The target was a VOC family protein from Gammaproteobacteria.

Target sequence: MVGSLGDCMASFAYVTLQVGDIPRVRDWYVEVVGLHLERETAGQIAVLRGEGGCRLCLESGPPVSEPSRVDLLFEVASVDETHARLVRRGATFWRGPTDELYGHRNAILFDPVGHKVEFFERLAET

Starting minibinder sequence: MSEIDRLLAQLPPDDAEGFRRLIDQVERTHPAGSEEATEDLETIVRLMRYFVREHRRAVARAAR

In silico complex, binder last:
């Protein structure tokens, strides 16, 4: 039976972040991460869509007290190429491409509010 | 010495280098004292305070 072992009670649909300046943060995720604006209500909410149906919602409100405890990971085909392209376009990375012991190569920056954003790729098995 | 300088001195070198890059970008892209520069630097300072706190916790755990 299709789905019997994969019966998920819920689909992971949205992550919502409260931000004080929706247009600024929205534009950053569109321009830097490459998310697509799906819909918005000015001053209240912007819904951004990534590949595969995952959505990031930006909602009006005070951010969490320590935004860098929010860590958003975006898988890319090449971290080095993504980093080089974004640096040429004026982005500044907190940490450039680095291999992590847990089998990822990543590069790290912060969104305008201070949420941590990582581009990563999986390293081949040894 | 400024708060930024004090915070950078308390960070591991690689972390401090990362924050220095962010600060330099703000200074390159906005006039000193502008609202944009002030808001961005406040965000960076808040991040540095958090990273210093986490570094001190890690050092304390390693000592005991």
């Amino acid at each position: 039976m299709v789905g019997s072992l994969g019966d998920c009670m819920a689909s992971f649909a949205y992550v919502t972040l409260q931000v004080g300046d929706i247009p600024r943060v929205r534009d950053w995720y569109v321009e830097v991460v490459g998310l697509h604006l799906e819909r918005e209500t000015a001053g209240q909410i912007a819904v951004l869509r990534g590949e595969g149906g995952c959505r990031l919602c930006l909602e009006s409100g005070p951010p969490v007290s320590e935004p860098s405890r929010v860590d958003l990971l975006f898988e890319v085909a090449s971290v080095d190429e993504t980093h080089a392209r974004l640096v040429r376009r004026g982005a500044t990375f907190w940490r450039g491409p680095t291999d992590e012991l847990y089998g990822h190569r990543n590069a790290i920056l912060f969104d305008p509010v201070g949420h941590k954003v990582e581009f990563f790729e999986r390293l081949a098995e040894t | 010495m400024s708060e930024i300088d004090r915070l950078l001195a308390q960070l591991p070198p690689d972390d401090a280098e990362g924050f220095r890059r962010l600060i330099d970008q703000v200074e390159r892209t906005h006039p000193a004292g502008s609202e944009e520069a002030t808001e961005d630097l406040e965000t960076i300072v808040r991040l540095m305070r958090y990273f210093v706190r986490e570094h001190r916790r890690a050092v304390a755990r390693a000592a005991r």

All structures here were predicted, and every binding outcome was computed from them rather than measured.

The first design carried R46Y, in the binder's third helix, where Arg46 only grazed the target's Val113. Relative to the starting parent, it was predicted to bind far worse. No reliable placement on the target emerged, so there were no contacts to explain the loss. A rigid aromatic ring may have been a poor replacement for a flexible, charged chain.

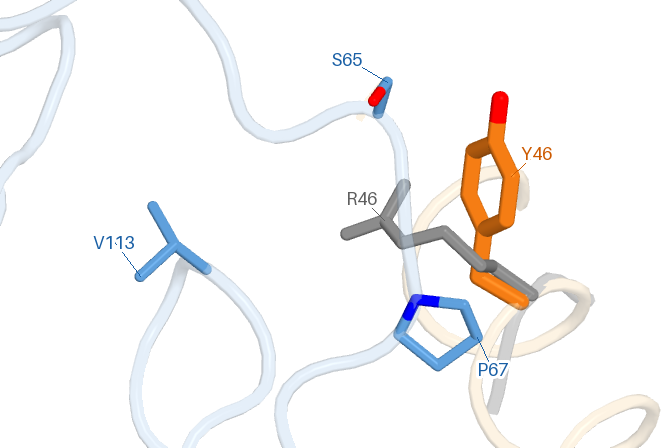
R46Y near the target's Ser65, Pro67 and Val113, with the old side chain in gray, the new one in orange and target residues in blue. In every panel, a dashed line is a polar contact in that particular model; a bond that most other predictions lack is treated as absent in the text.

R46V replaced the same lightly engaged arginine with a short, branched side chain. Predicted affinity was lowered. Val46 rested against the target's Pro67, as did the binder's Leu47 and Tyr50, and binder Thr43 met target Val113. However, Tyr50 lost its packing with the target's Glu66 and Arg69 and its hydrogen bond to Arg69. The new contacts apparently did not repay those losses.

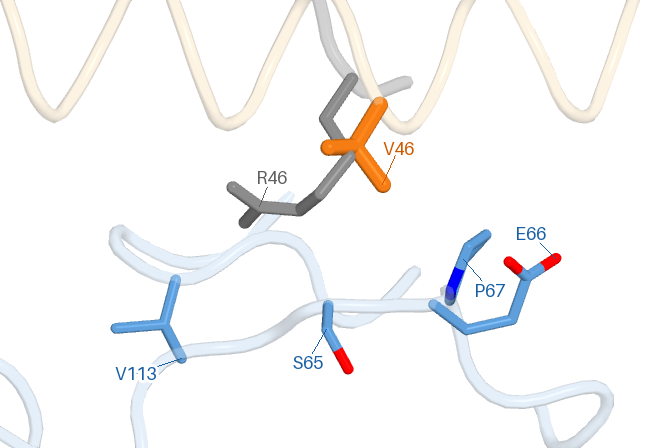
R46V beside the target's Ser65, Glu66, Pro67 and Val113.

D15Y altered the second helix, where Asp15 lay against the target's Trp94 and formed a salt bridge with its Arg95. In the model, the substitution hurt binding badly. Tyr15 still touched Trp94, but the salt bridge was gone, and the binder's Phe51 lost contact with the tryptophan. The added ring may have disturbed the existing packing around Trp94.

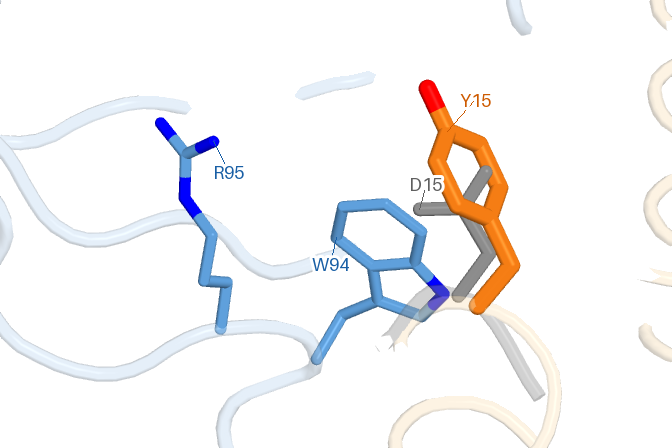
D15Y with the target's Trp94 and Arg95.

L47M changed a third-helix leucine that sat against the target's Ser68, Phe110 and Gly114. This design was expected to bind much more loosely than the parent. Met47 kept Phe110 and Gly114 but traded Ser68 for Pro67, while the binder's Thr43 and Arg46 reached the target's Val113 and Ser65, respectively. Binder Asp15 lost its salt bridge, and Tyr50 lost its Glu66 contact and its hydrogen bond to Arg69. The longer side chain probably shifted how the binder was seated.

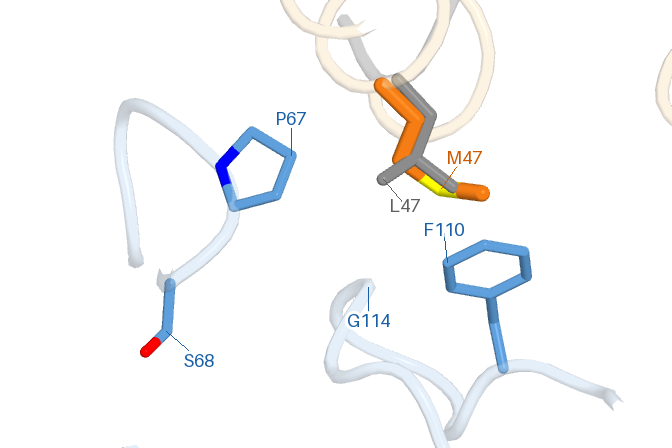
L47M among the target's Pro67, Ser68, Phe110 and Gly114.

Q25S shortened a second-helix glutamine that hydrogen-bonded to the backbone of the target's Gly90 and both touched and hydrogen-bonded to its Thr92. The computed verdict was stabilizing for binding, and this design became the parent. Ser25 gave up Gly90 but kept both interactions with Thr92. Serine has less flexibility to lose on binding, so it may have held the threonine at lower cost.

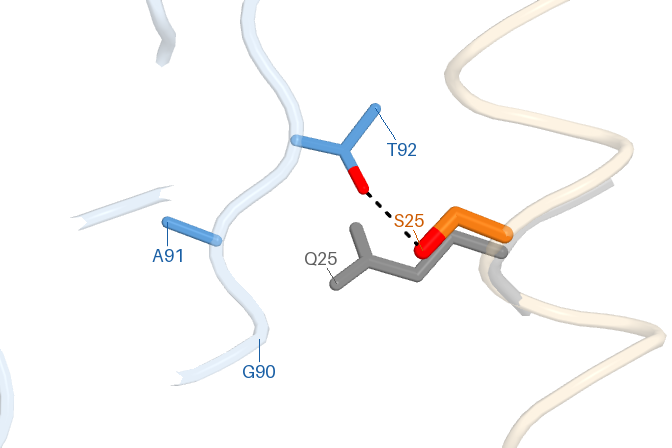
Q25S next to the target's Gly90, Ala91 and Thr92.

F51V removed a third-helix ring that nestled against the target's Trp94 and Phe110. It appeared highly detrimental to predicted binding. The model could not settle on a convincing complex. Valine is hydrophobic, but it probably lacked the reach and broad face needed to meet both aromatic residues.

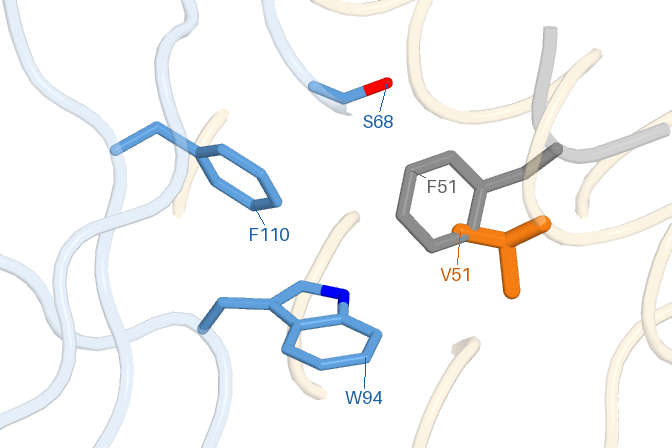
F51V facing the target's Ser68, Trp94 and Phe110.

F51L placed a larger aliphatic residue at that same contact with Trp94 and Phe110. Relative to the parent, it was predicted to bind far worse. Again the binder's position was uncertain. Leucine comes close to phenylalanine in hydrophobicity, which suggested that the size or flat shape of the ring mattered too.

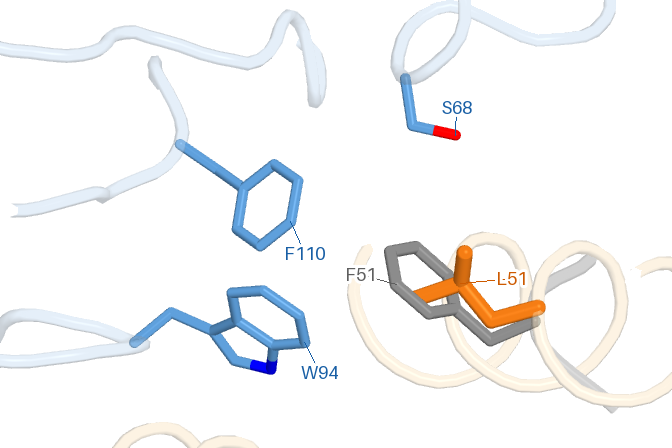
F51L with the target's Ser68, Trp94 and Phe110.

G18V added a side chain in the second helix, where Gly18 just brushed the target's Trp94. Modelled affinity fell sharply, and no dependable binding arrangement was found. A glycine with little contact can still matter for the room it leaves, and valine may have taken space that the tryptophan needed.

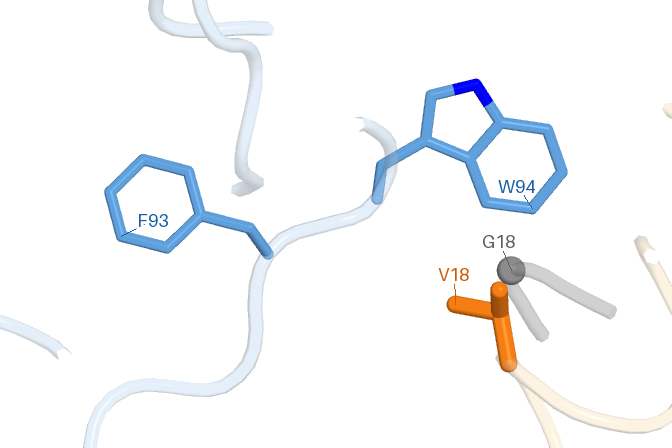
G18V close to the target's Phe93 and Trp94.

R21E reversed the charge of a second-helix arginine that hydrogen-bonded to the backbone of the target's Phe93 and Trp94. The substitution seemed to hurt predicted binding. Glu21 made only glancing contact with Thr92 and Phe93. Arginine can donate hydrogen bonds to backbone carbonyls, whereas the shorter, negatively charged glutamate cannot, which likely accounted for the loss.

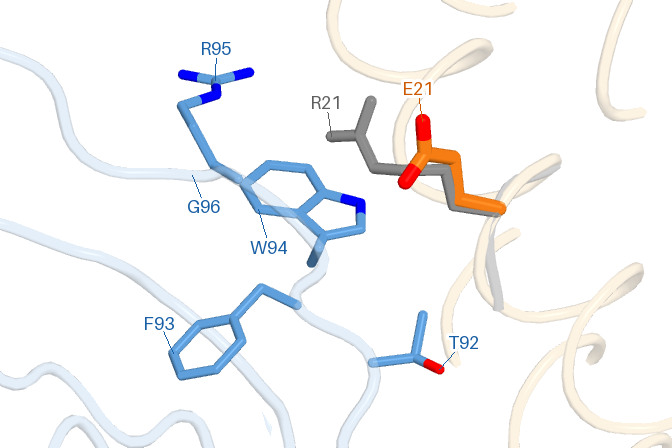
R21E along the target's Thr92, Phe93, Trp94, Arg95 and Gly96.

L47Y returned to Leu47, which in this parent lay against the target's Phe110 and Gly114. The design was computed to bind far more loosely, and it yielded no trustworthy complex. Taken with the methionine result, this suggested that the site had little room for a side chain extending beyond leucine.

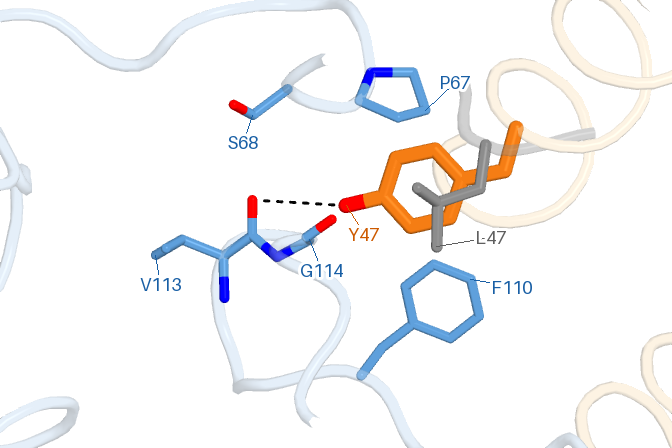
L47Y amid the target's Pro67, Ser68, Phe110, Val113 and Gly114.

F19Y added a hydroxyl to a second-helix ring that leaned on the target's Trp94. The prediction was strongly destabilizing for binding. With no credible bound structure, the cause remained uncertain. The hydroxyl may have been crowded, or buried without a hydrogen-bonding partner, either at the interface or within the binder.

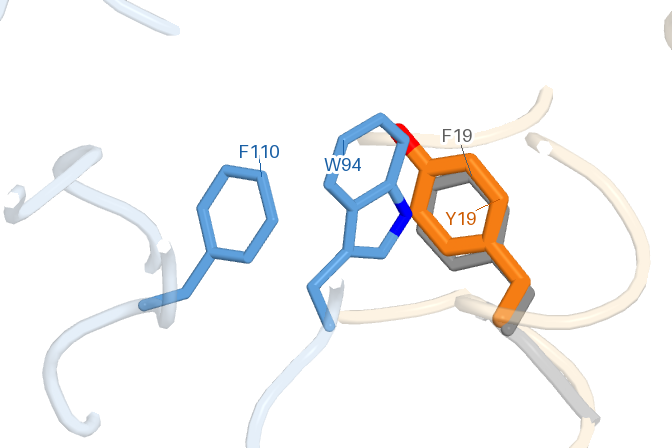
F19Y near the target's Trp94 and Phe110.

T43E introduced a charge in the third helix, where Thr43 skimmed the target's Pro112, Val113 and Gly114. It appeared very unfavorable for modelled binding. Glu43 pressed against Val113 and hydrogen-bonded to the Gly114 backbone. Elsewhere, the target's Arg69 gained a salt bridge with binder Glu54, but lost its hydrogen bond to Tyr50 and came near the like-charged Arg57. Binder Glu39 also lost its salt bridge to target Arg24. Accommodating a carboxylate beside this largely nonpolar loop may have cost more than the new bonds returned.

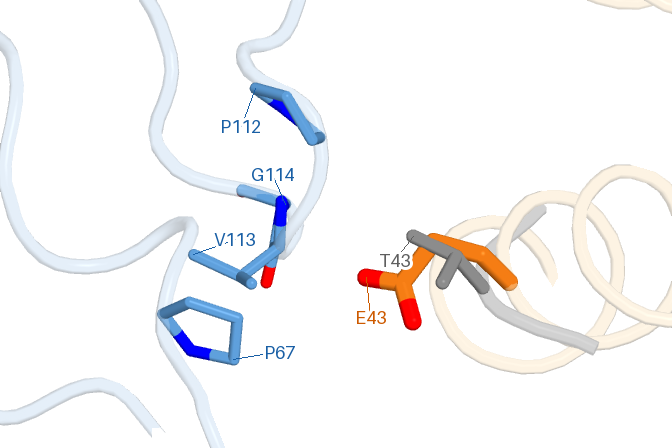
T43E by the target's Pro67, Pro112, Val113 and Gly114.

F51S put a small polar residue in place of the ring that met the target's Trp94 and Phe110. Relative to the parent, predicted binding was far worse. Ser51 made no lasting contact with the target, and the neighboring Tyr50 lost its hydrogen bond to target Arg69. Like valine and leucine, serine apparently could not fill the space beside the aromatic pair.

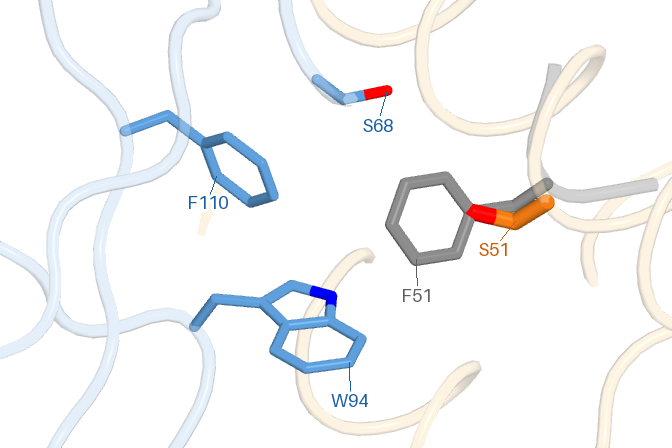
F51S opposite the target's Ser68, Trp94 and Phe110.

E39R reversed the charge of a third-helix glutamate that formed a salt bridge with the target's Arg24. Predicted affinity was raised, and the design became the parent, now carrying both Q25S and E39R. Arg39 lay against Arg24 despite their like charges. Arginines can stack their flat guanidinium groups, and the binder's adjacent Asp40 may have offset the repulsion, but the contacts alone did not explain the gain.

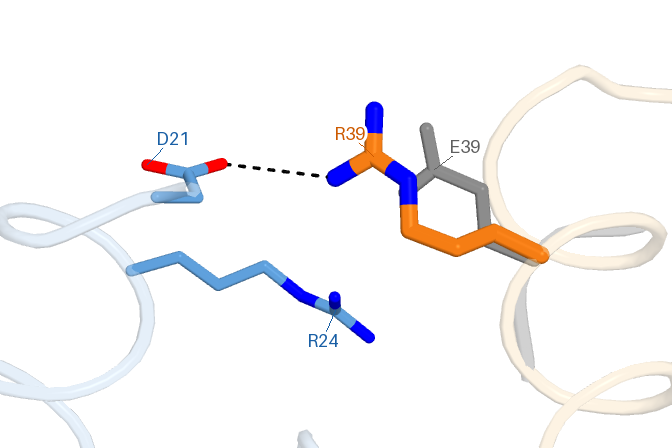
E39R with the target's Asp21 and Arg24.

L47I exchanged the leucine against the target's Phe110 and Gly114 for its isomer. In the model, the substitution seemed not to matter for binding, and the parent kept leucine. Ile47 preserved both contacts and also touched Ser68. The site evidently accepted different branching as long as the side chain stayed compact and hydrophobic.

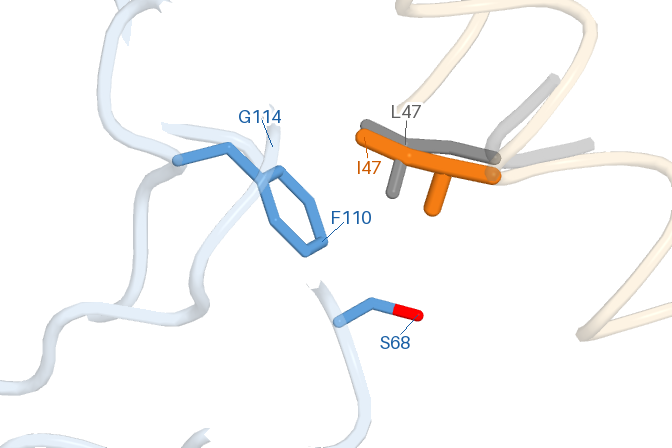
L47I against the target's Ser68, Phe110 and Gly114.

E42K reversed a charge in the third helix, where Glu42 had no persistent contact with the target. The design was expected to bind about as tightly as the parent and was not carried forward. Lys42 also stayed clear of the target, probably too far away for its charge to count.

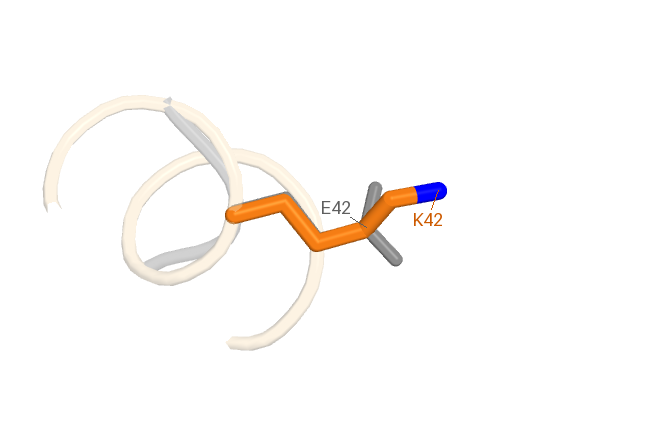
E42K, with no target residue near enough to be drawn.

E27K changed a second-helix glutamate that likewise had no regular partner on the target. The computed verdict was roughly neutral for binding, and the parent was retained. Lys27 found no partner either, consistent with a position outside the interface.

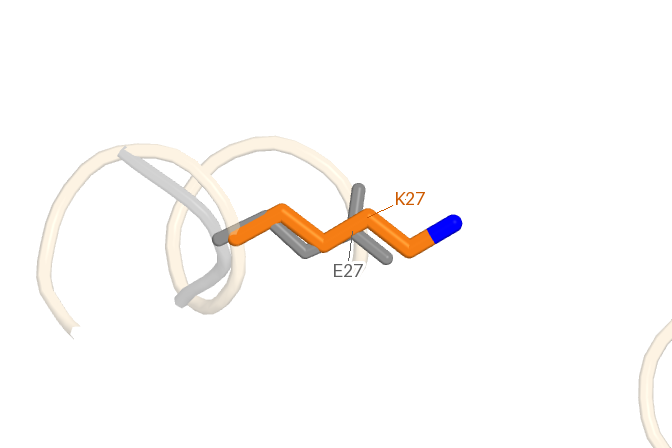
E27K, with no target residue within drawing range.

V45A trimmed a third-helix valine that made no sustained contact with the target. It appeared inconsequential for predicted binding and was not kept. Ala45 remained out of contact, and although the binder's Arg46 gained a hydrogen bond to the backbone of target Ser65, that bond brought no evident benefit.

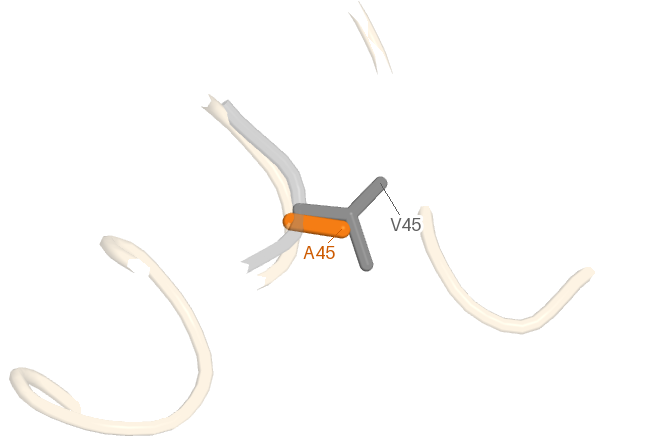
V45A, with no target residue close enough to be shown.

The best design overall combined Q25S and E39R. It was predicted to bind far better than the starting design, with a confidently modelled interface.

Final sequence: MSEIDRLLAQLPPDDAEGFRRLIDSVERTHPAGSEEATRDLETIVRLMRYFVREHRRAVARAAR

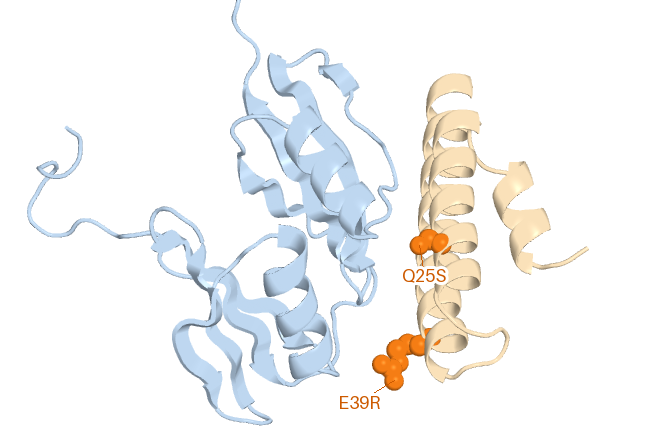
The final complex, with the target in pale blue, the binder in pale orange and the side chains changed by Q25S and E39R as orange spheres.

The predictions favored a binder that fitted closely around the target's Trp94 and Phe110. On the binder, that meant phenylalanine at 19 and 51, leucine or isoleucine at 47, and glycine at 18, with the untested Leu22 touching both target rings. Asp15 also lay against Trp94 and was preferred to tyrosine, although its salt bridge to Arg95 was absent from the final model.

Around this core, the models favored a hydrogen-bond donor, Arg21, for the backbone of the target's Phe93 and Trp94, and the small polar Ser25 for its Thr92. Opposite the target's Arg24, arginine was preferred to glutamate at 39, while binder Asp40 supplied a salt bridge. The target's Glu66 and Arg69 were met by binder Tyr50, whose hydrogen bond to Arg69 disappeared in several designs predicted to bind worse, and binder Arg53 formed a salt bridge with Glu66.

The predictions argued against smaller, nonaromatic residues at binder position 51, added bulk at 15, 18 or 19, longer side chains at 47, glutamate at 21 or 43, and tyrosine or valine in place of Arg46. Positions 27, 42 and 45 tolerated the substitutions tried. New contacts alone were a poor guide, and both predicted gains came from polar positions outside the hydrophobic core.